The target is a cystatin domain-containing protein from Trichinellida.

Target sequence: MSTVMCGGTSGERKPSDDEVELALKVKSDVESQLNRTFNTFKPTGVRTQVVAGVNYFFKVMVGDNEFVHLRVHRTLQRDVQLHGVQHGKKQEDELTYF

Starting antibody Fv, numbered sequentially along each chain: VH: EVQLVESGGGLVQPKGSLKLSCAASGFTFSDAWLNWVRQAPGKGLEWVARIYRWKGTLVTYYADSVKDRFTISRDDSQSMLYLQMNNLKTEDTAMYYCVRDPGDYWGQGTSVTVSS VL: DIQMTQSPASLSASVGETVTITCRASGNIAVDLAWFQQKQGKSPQLLVYNAIMLLDGVPSRFSGSGSGTQYSLKINSLQPEDFGSYYCQHNGERSSTFGGGTKLEIK

Folding the sequences together gives this model.
């Protein structure tokens, strides 16, 4: 499932301000899916994959050495959809294409 | 068929005001991100402003060159996009286009000339 | 805001040739890059979005590539209808910036 159609994959990097805002758009969906409220929700890493839109894989800090990994899909029309959540992650856990 | 039709352009003096309109049809207007883009005569394209709705709240962004002088707005019930232009300058002279994000549909433009 | 430096500003080529136009962003724009064609007297038309995705109906002789800060539009086997102006665009959420444009003329 990796690619890509192409040269669209990327290694993990610090999110841009636009990418941070995109991740925040799904915060409430993550909270609902995990049945938790997060006082800390700080995206610290991102990877992208170009498909018909863009898949973003975020590493998001939600507590003291507590992270969640998110798959977020942005459609061509800028709709933002939470497509997957992995909880129970730590800073050293590698962000994968899941 | 998607259509975007701009209107309201014309000749205006410096420091004057003008309001542009864009009538949209053929798509779900309330879901769309909308932009104004301008092109001065013989020059390149310049993005001006953007508006979209997120969870009931309108979100707007502006190019630095027009910030605090221009206001983008929309009326989803009438499928209309607007650009209120205040304190106009000669460098605002351009063809103004209504554009649906990501740029797959453009209107034909409305011309604005700012001249004393 | 992101600055886009597009090159060349002008390009002459013959039908059948292959040309490449480039854009460099002043910061990482990920894949938020589009390419437009504008013919004299007409509105621009989208060719490529998200750096590499060809819009339906655009001929396959057009291709986009790049990531991060450097992007290219390649046109293989130029046709008479390909002459005109080309623009790259960083199309982020909070701002957008067009490159200065490339005028592609028939030799």
């Amino acid at each position: 499932m990796s690619t890509v159609m192409c040269g669209g994959t990327s290694g993990e990097r610090k999110p841009s301000d636009d990418e941070v805002e995109l991740a925040l758009k799904v915060k409430s969906d993550v909270e609902s899916q995990l049945n938790r409220t997060f006082n800390t929700f700080k995206p610290t890493g991102v990877r992208t994959q170009v498909v018909a839109g863009v898949n973003y894989f975020f590493k998001v800090m939600v507590g003291d050495n507590e992270f969640v990994h998110l798959r977020v899909h942005r459609t061509l029309q800028r709709d933002v959809q939470l497509h997957g959540v992995q909880h129970g992650k730590k800073q050293e856990d590698e962000l994968t294409y899941f | 068929e998607v259509q975007l039709v701009e209107s309201g352009g014309g000749l205006v003096q410096p420091k004057g005001s003008l309001k542009l309109s864009c009538a949209a049809s053929g798509f779900t207007f309330s879901d769309a991100w909308l932009n104004w883009v301008r092109q001065a005569p013989g020059k390149g394209l310049e993005w001006v402003a953007r508006i979209y709705r997120w969870k009931g709240t309108l979100v707007t962004y502006y190019a630095d060159s027009v910030k605090d002088r221009f206001t983008i707005s929309r009326d989803d019930s009438q499928s209309m996009l607007y650009l209120q232009m205040n304190n106009l300058k000669t460098e605002d002279t351009a063809m103004y286009y209504c554009v649906r994000d990501p740029g797959d549909y453009w209107g034909q433009g409305t011309s604005v000339t700012v001249s004393s | 805001d992101i600055q886009m430096t597009q090159s060349p500003a002008s390009l002459s080529a013959s039908v059948g040739e292959t040309v490449t136009i480039t854009c460099r962003a002043s910061g990482n724009i990920a894949v938020d890059l589009a390419w437009f064609q504008q013919k004299q007297g007409k509105s621009p038309q989208l060719l490529v979005y998200n750096a590499i995705m060809l819009l339906d109906g655009v001929p396959s002789r057009f291709s986009g590539s790049g990531s991060g800060t450097q992007y290219s539009l390649k046109i293989n086997s130029l046709q008479p209808e390909d002459f005109g102006s080309y623009y790259c665009q960083h199309n982020g959420e909070r701002s957008s910036t067009f490159g200065g444009g490339t005028k592609l003329e028939i030799k």

All structures and binding outcomes here are computed predictions, not laboratory measurements.

## Design 1

Predicted affinity following light M53Q turns out about the same. In CDR-L2, light Met53 rests against target Val50 and Val51. Glutamine keeps the first contact and swaps the second for a hydrogen bond to the Val51 backbone, apparently an even trade. The parent stays.

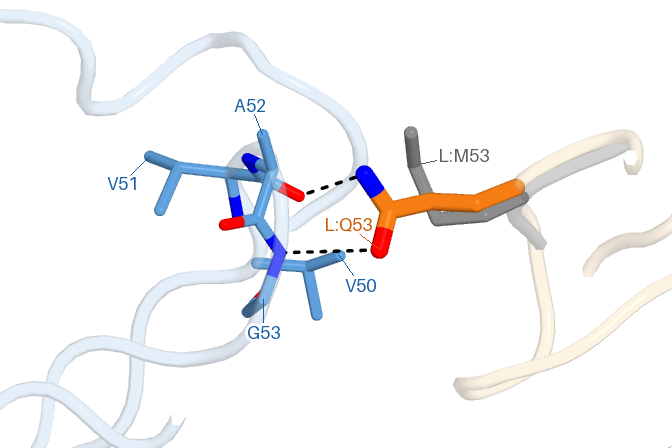
Light M53Q beside target Val50 and Val51, with the old side chain gray, the new one orange and the target blue. These views use one predicted model apiece and draw its polar contacts as dashes; the text counts only contacts that most of the models share.

## Design 2

Bearing light V31I/N50T/I52D, the binder is predicted to bind less strongly, so the mutations are dropped. In the parent, light Val31 and Ile52 cover target Val50, and light Asn50 hydrogen-bonds to target Arg74. The variant cannot be placed reliably, but a charged aspartate may be unwelcome against valine.

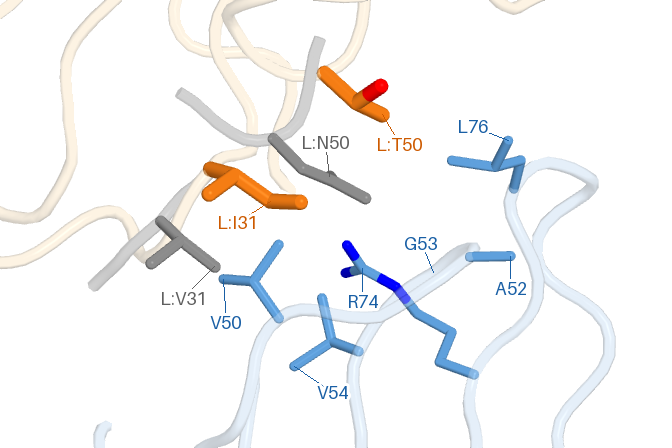
Light V31I/N50T near target Val50, Val54 and Arg74.

## Design 3

For heavy W33F with light N91Q/R94K, the predicted verdict is a large loss. The parent holds target Arg78 with the heavy Trp33 ring and the light Asn91 backbone, while light Arg94 pairs with target Asp17 and Asp18. Each swap is conservative, yet together they leave no dependable pose, and none can be singled out.

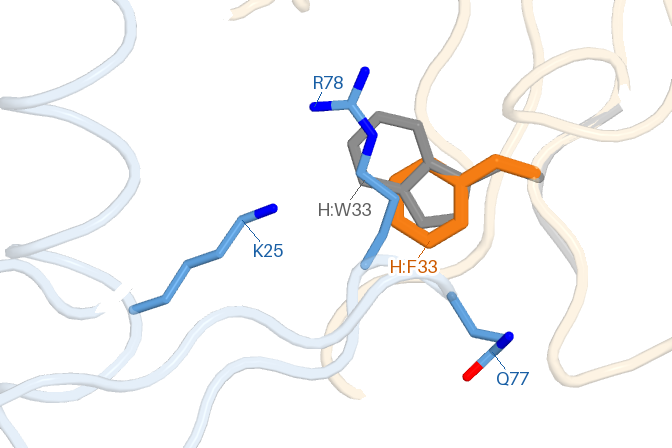
Heavy W33F, overlaid on the parent's pose, near target Gln77 and Arg78.

## Design 4

With light D32V/M53V/G92Q, affinity will probably decrease sharply. Valine cannot keep the salt bridge from light Asp32 to target Arg74, and glutamine adds bulk where light Gly92 grazes target Asp18 and Arg78. Either could matter, though the new contacts are uncertain.

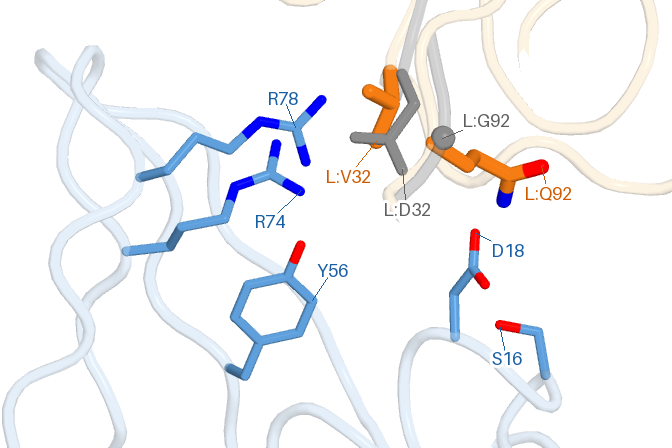
Light D32V/G92Q, overlaid on the parent's pose, near target Asp18, Arg74 and Arg78.

## Design 5

Modelled engagement by the variant with heavy D101G and light V31I/I52L wanes greatly. No trustworthy pose emerges. The light mutations keep hydrophobic side chains by target Val50, so losing the salt bridge from heavy Asp101 in CDR-H3 to target Arg78 seems the likelier cause.

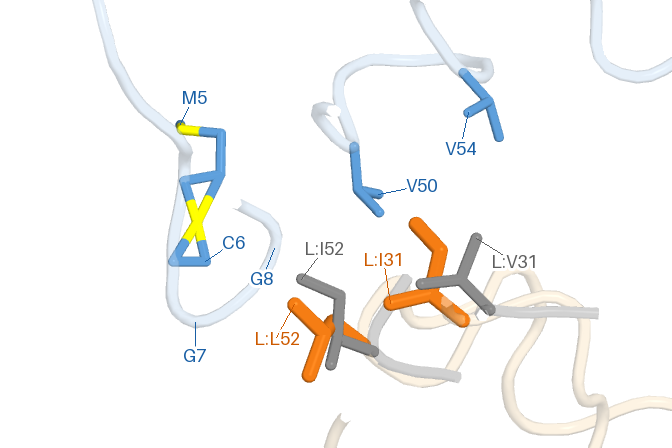
Light V31I/I52L, overlaid on the parent's pose, near target Val50 and Val54.

## Design 6

Predicted affinity following light D32N/M53R/S96A turns out higher, and this design becomes the parent. Light Asp32 in CDR-L1 pairs with target Arg74 but also lies near the negative target Asp18. Neutral asparagine hydrogen-bonds to target Tyr56 and Arg74, plausibly relieving that repulsion. Light Arg53 replaces methionine's packing with a hydrogen bond to the target Val51 backbone, while light position 96 makes no lasting contact either way.

Elsewhere, light Asn28 picks up target Arg13, and heavy Pro102 loses its packing against target Leu76. The gain cannot be assigned to one mutation.

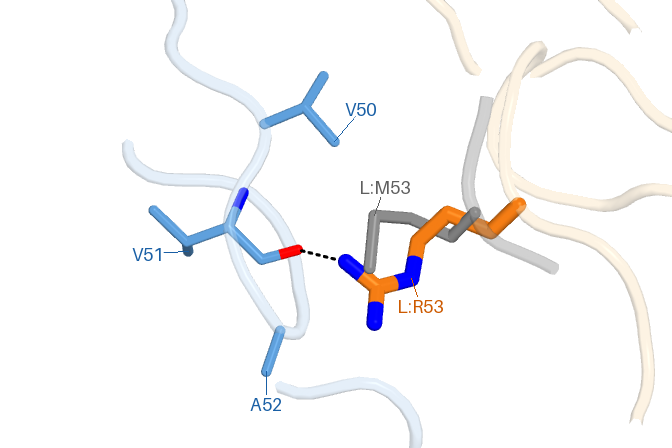
Light M53R beside target Val50, Val51 and Ala52.

## Design 7

Bearing light N28D/A30P/N91V, the binder is expected to bind far less strongly. In the parent, light Asn28 and Asn91 hydrogen-bond to target Arg13 and Arg78 respectively. The variant's pose is unresolved, but valine's side chain cannot hydrogen-bond, and proline may distort CDR-L1.

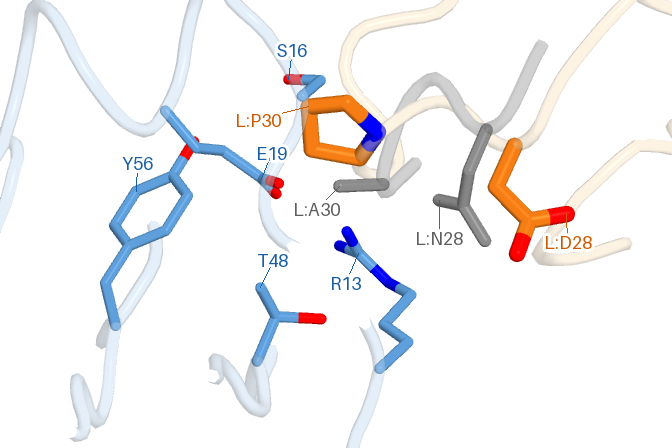
Light N28D/A30P, overlaid on the parent's pose, near target Arg13 and Glu19.

## Design 8

For heavy K55R with light A30I/R94D, the computed verdict is a large loss. Heavy Lys55 and light Ala30 only brush the target, whereas light Arg94 in CDR-L3 lies against target Asp17, Asp18 and Glu21. This acidic patch would plausibly repel aspartate, although there is no reliable pose to confirm it.

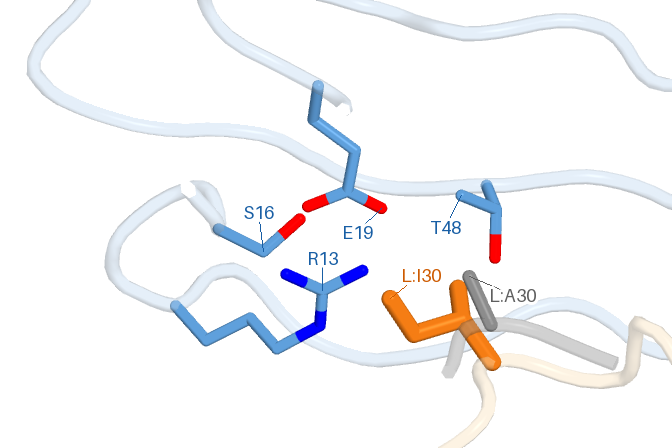
Light A30I near target Arg13, Glu19 and Thr48.

## Design 9

With light N28W/N32W/H90R, affinity will probably stay about level, and the parent is kept. Light Trp28 still lies against target Arg13 but now hydrogen-bonds to Thr48. Light Trp32 keeps the bond to target Tyr56 and spreads over Gly53, Val54, Arg74 and Leu76. Light Arg90 turns a glancing contact with target Asp18 into a salt bridge. Light Tyr49, Ile52 and Arg53 all lose contacts, which may cancel these gains.

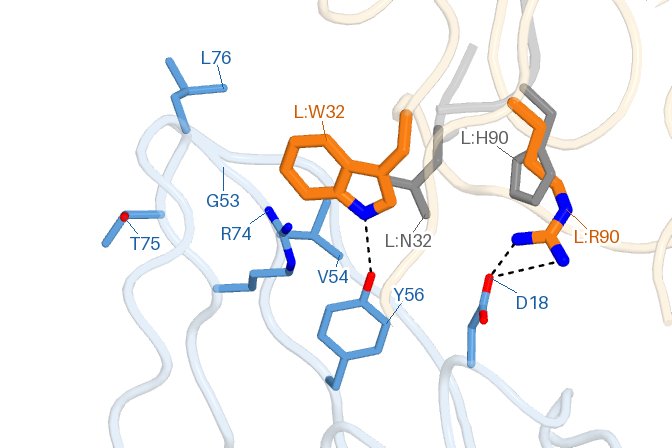
Light N32W/H90R among target Asp18, Val54, Tyr56 and Arg74.

## Design 10

Predicted engagement by the heavy K55D variant falls steeply, leaving no credible pose. Heavy Lys55 in CDR-H2 only skims target Lys25 and Ser28, so its contacts do not explain the drop. One possibility is repulsion from target Asp29, which the lysine reaches in design 9.

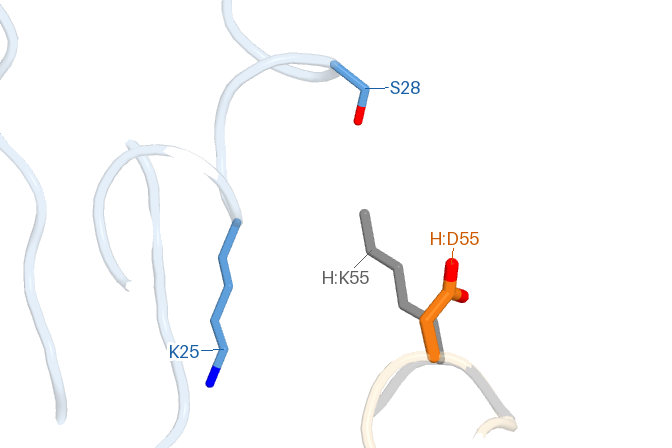
Heavy K55D, overlaid on the parent's pose, near target Lys25 and Ser28.

## Design 11

Computed affinity following heavy R50N/Y52M with light Y49Q turns out higher, and all three mutations carry forward. Heavy Asn50 removes a positive charge near target Arg78, while heavy Met52 gives up tyrosine's hydrogen bond to target Lys25. Neither new residue holds a steady contact. In the framework, light Gln49 packs against target Leu76 as tyrosine does and adds a hydrogen bond to its backbone.

Heavy Lys55 also gains a salt bridge to target Asp29. Reduced repulsion and the new polar bonds may both contribute.

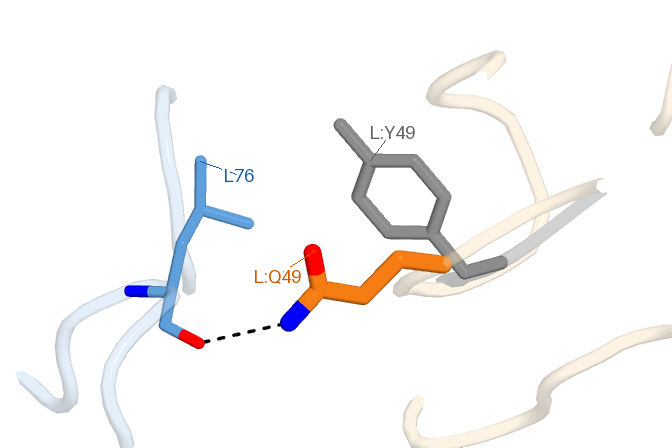
Light Y49Q beside target Leu76.

## Design 12

Bearing light A30G/N32D/Q49Y, the binder is predicted to bind less strongly. Light Gly30 trims already faint contacts. Light Asp32 trades a hydrogen bond to target Tyr56 for a salt bridge to Arg74, bringing its charge back near Asp18. Light Tyr49 loses the bond to the target Leu76 backbone. This design cannot separate those effects, and the parent stays.

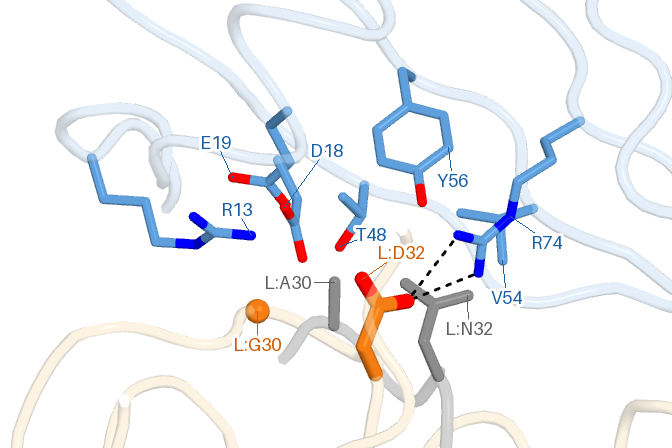
Light A30G/N32D near target Asp18, Tyr56 and Arg74.

## Design 13

For heavy W54Q/D101Q with light N32M, the predicted verdict is a large loss. The mutations remove the heavy Trp54 ring from target Lys25 and Val80, the heavy Asp101 charge from target Arg78, and the light Asn32 amide from target Tyr56. Any of these could be responsible, and the resulting pose is uncertain.

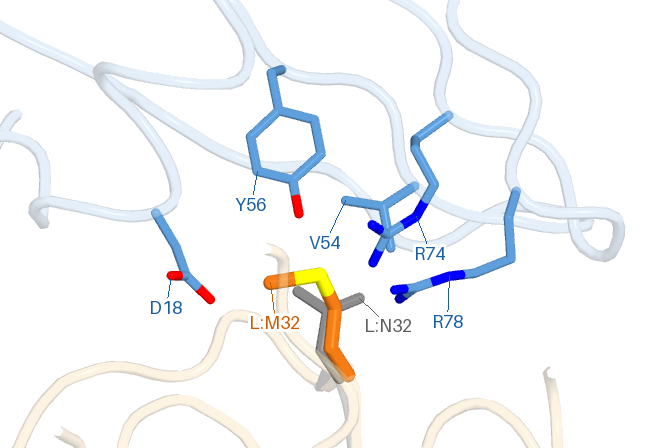
Light N32M, overlaid on the parent's pose, near target Asp18, Tyr56 and Arg74.

## Design 14

With light A30G alone, affinity will probably increase, making this the new parent. Alanine grazes target Arg13, Glu19, Thr48, Val54 and Tyr56, and glycine retains only Arg13 and Glu19. Losing the methyl group may let CDR-L1 settle better: light Asn28 now meets target Ser16, light Val31 packs against target Val54, and light Asn32 hydrogen-bonds to target Asp18. The gain comes despite lost contacts at heavy Trp54 and Tyr61, and suggests that glycine is not the problem in design 12.

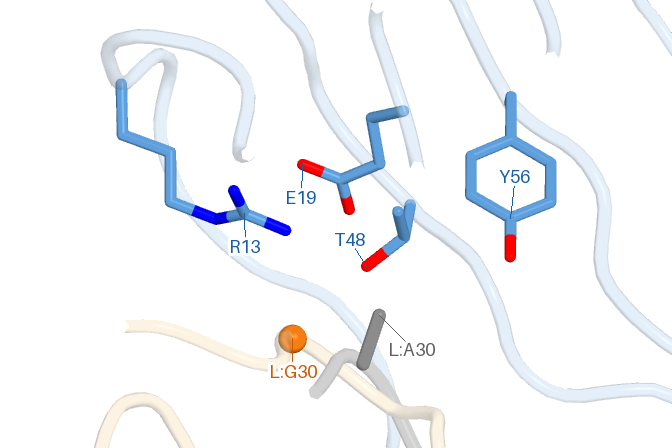
Light A30G near target Arg13, Glu19, Thr48 and Tyr56.

## Design 15

Modelled engagement by the variant with heavy K55N/P102W and light E93K wanes sharply. Light Glu93 forms salt bridges with target Lys25 and Arg74, both of which should repel a lysine. The heavy mutations also replace a hydrogen-bond partner of target Ser28 and add bulk by target Leu76. Without a dependable pose, the charge reversal is only a suspect.

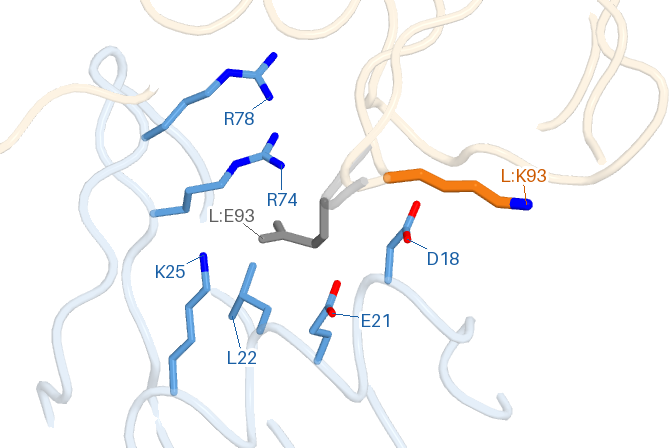
Light E93K among target Asp18, Glu21, Lys25 and Arg74.

## Design 16

Predicted affinity following light Q49Y turns out far lower. Tyrosine lies against target Leu76 but lacks glutamine's hydrogen bond to its backbone, and light Arg53 shifts from target Leu76 to the Val51 backbone. This single mutation shows that the parent prefers glutamine, probably for that bond, and may partly explain designs 11 and 12.

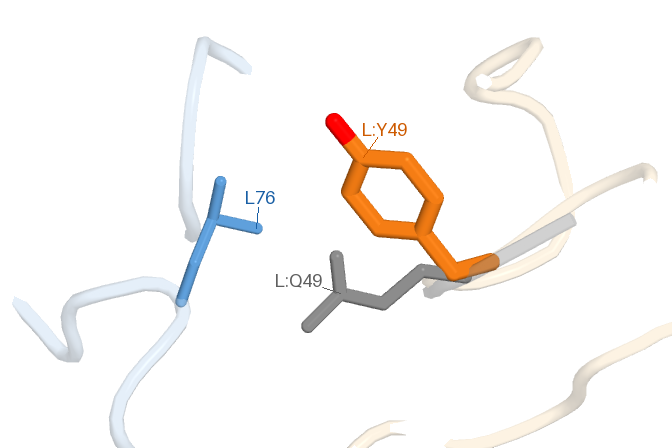
Light Q49Y beside target Leu76.

## Design 17

Bearing heavy P102L and light N50I/I52F, the binder is expected to bind far less strongly. In the parent, light Asn50 and Ile52 fit against target Val54 and Val50 respectively, and heavy Pro102 just reaches target Leu76. Bulkier hydrophobic groups may crowd this surface, but their placement is unresolved.

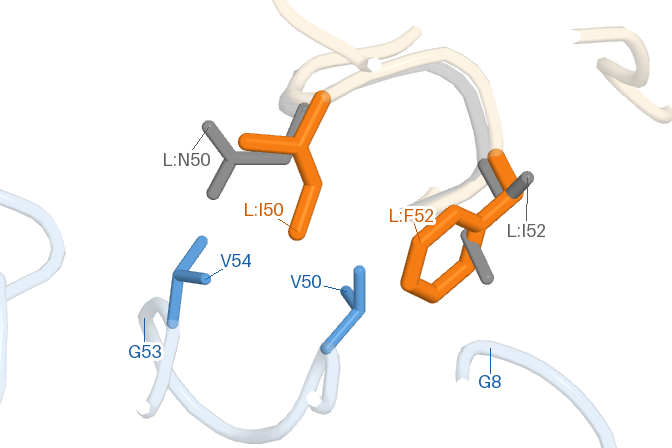
Light N50I/I52F, overlaid on the parent's pose, near target Val50 and Val54.

## What the predictions favor

Design 14 is the best overall, with predicted binding far stronger than the start. It carries heavy R50N/Y52M and light A30G/N32 (from D32N), along with light Y49Q/M53R/S96A.

Final sequence: VH: EVQLVESGGGLVQPKGSLKLSCAASGFTFSDAWLNWVRQAPGKGLEWVANIMRWKGTLVTYYADSVKDRFTISRDDSQSMLYLQMNNLKTEDTAMYYCVRDPGDYWGQGTSVTVSS VL: DIQMTQSPASLSASVGETVTITCRASGNIGVNLAWFQQKQGKSPQLLVQNAIRLLDGVPSRFSGSGSGTQYSLKINSLQPEDFGSYYCQHNGERSATFGGGTKLEIK

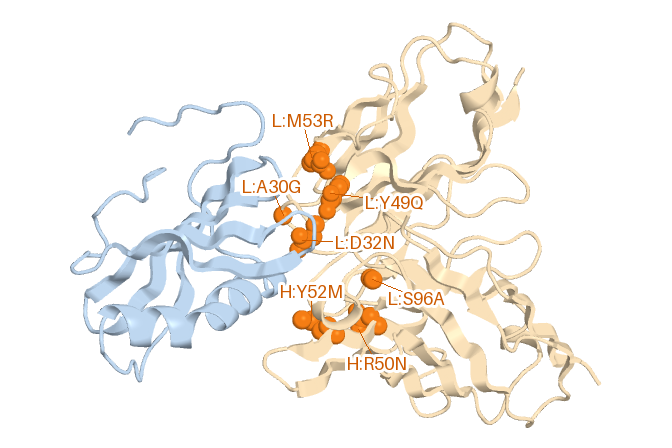
The final complex, with the target pale blue, the binder pale orange and the mutated side chains as orange spheres.

The predictions favor surrounding target Arg78 with an aromatic ring at heavy 33, an acid at heavy 101 and hydrogen bonds from light 91 and 92. Along the target's charged helix, they favor heavy Trp54 and acidic light Glu93 at Lys25, basic light Arg94 at Glu21, and heavy Lys55 at Ser28. Medium-sized side chains at light 31, 50 and 52 cover target Val50 and Val54, and a neutral amide at light 32 suits target Asp18.

The clearest preferences, each isolated by a single mutation, are glycine over alanine at light 30, glutamine over tyrosine at light 49, and lysine over aspartate at heavy 55. Less directly, the combined mutations argue against stripping contacts from target Arg78, reversing the charge at light 93 or 94, and placing an acid or a large ring at light 52.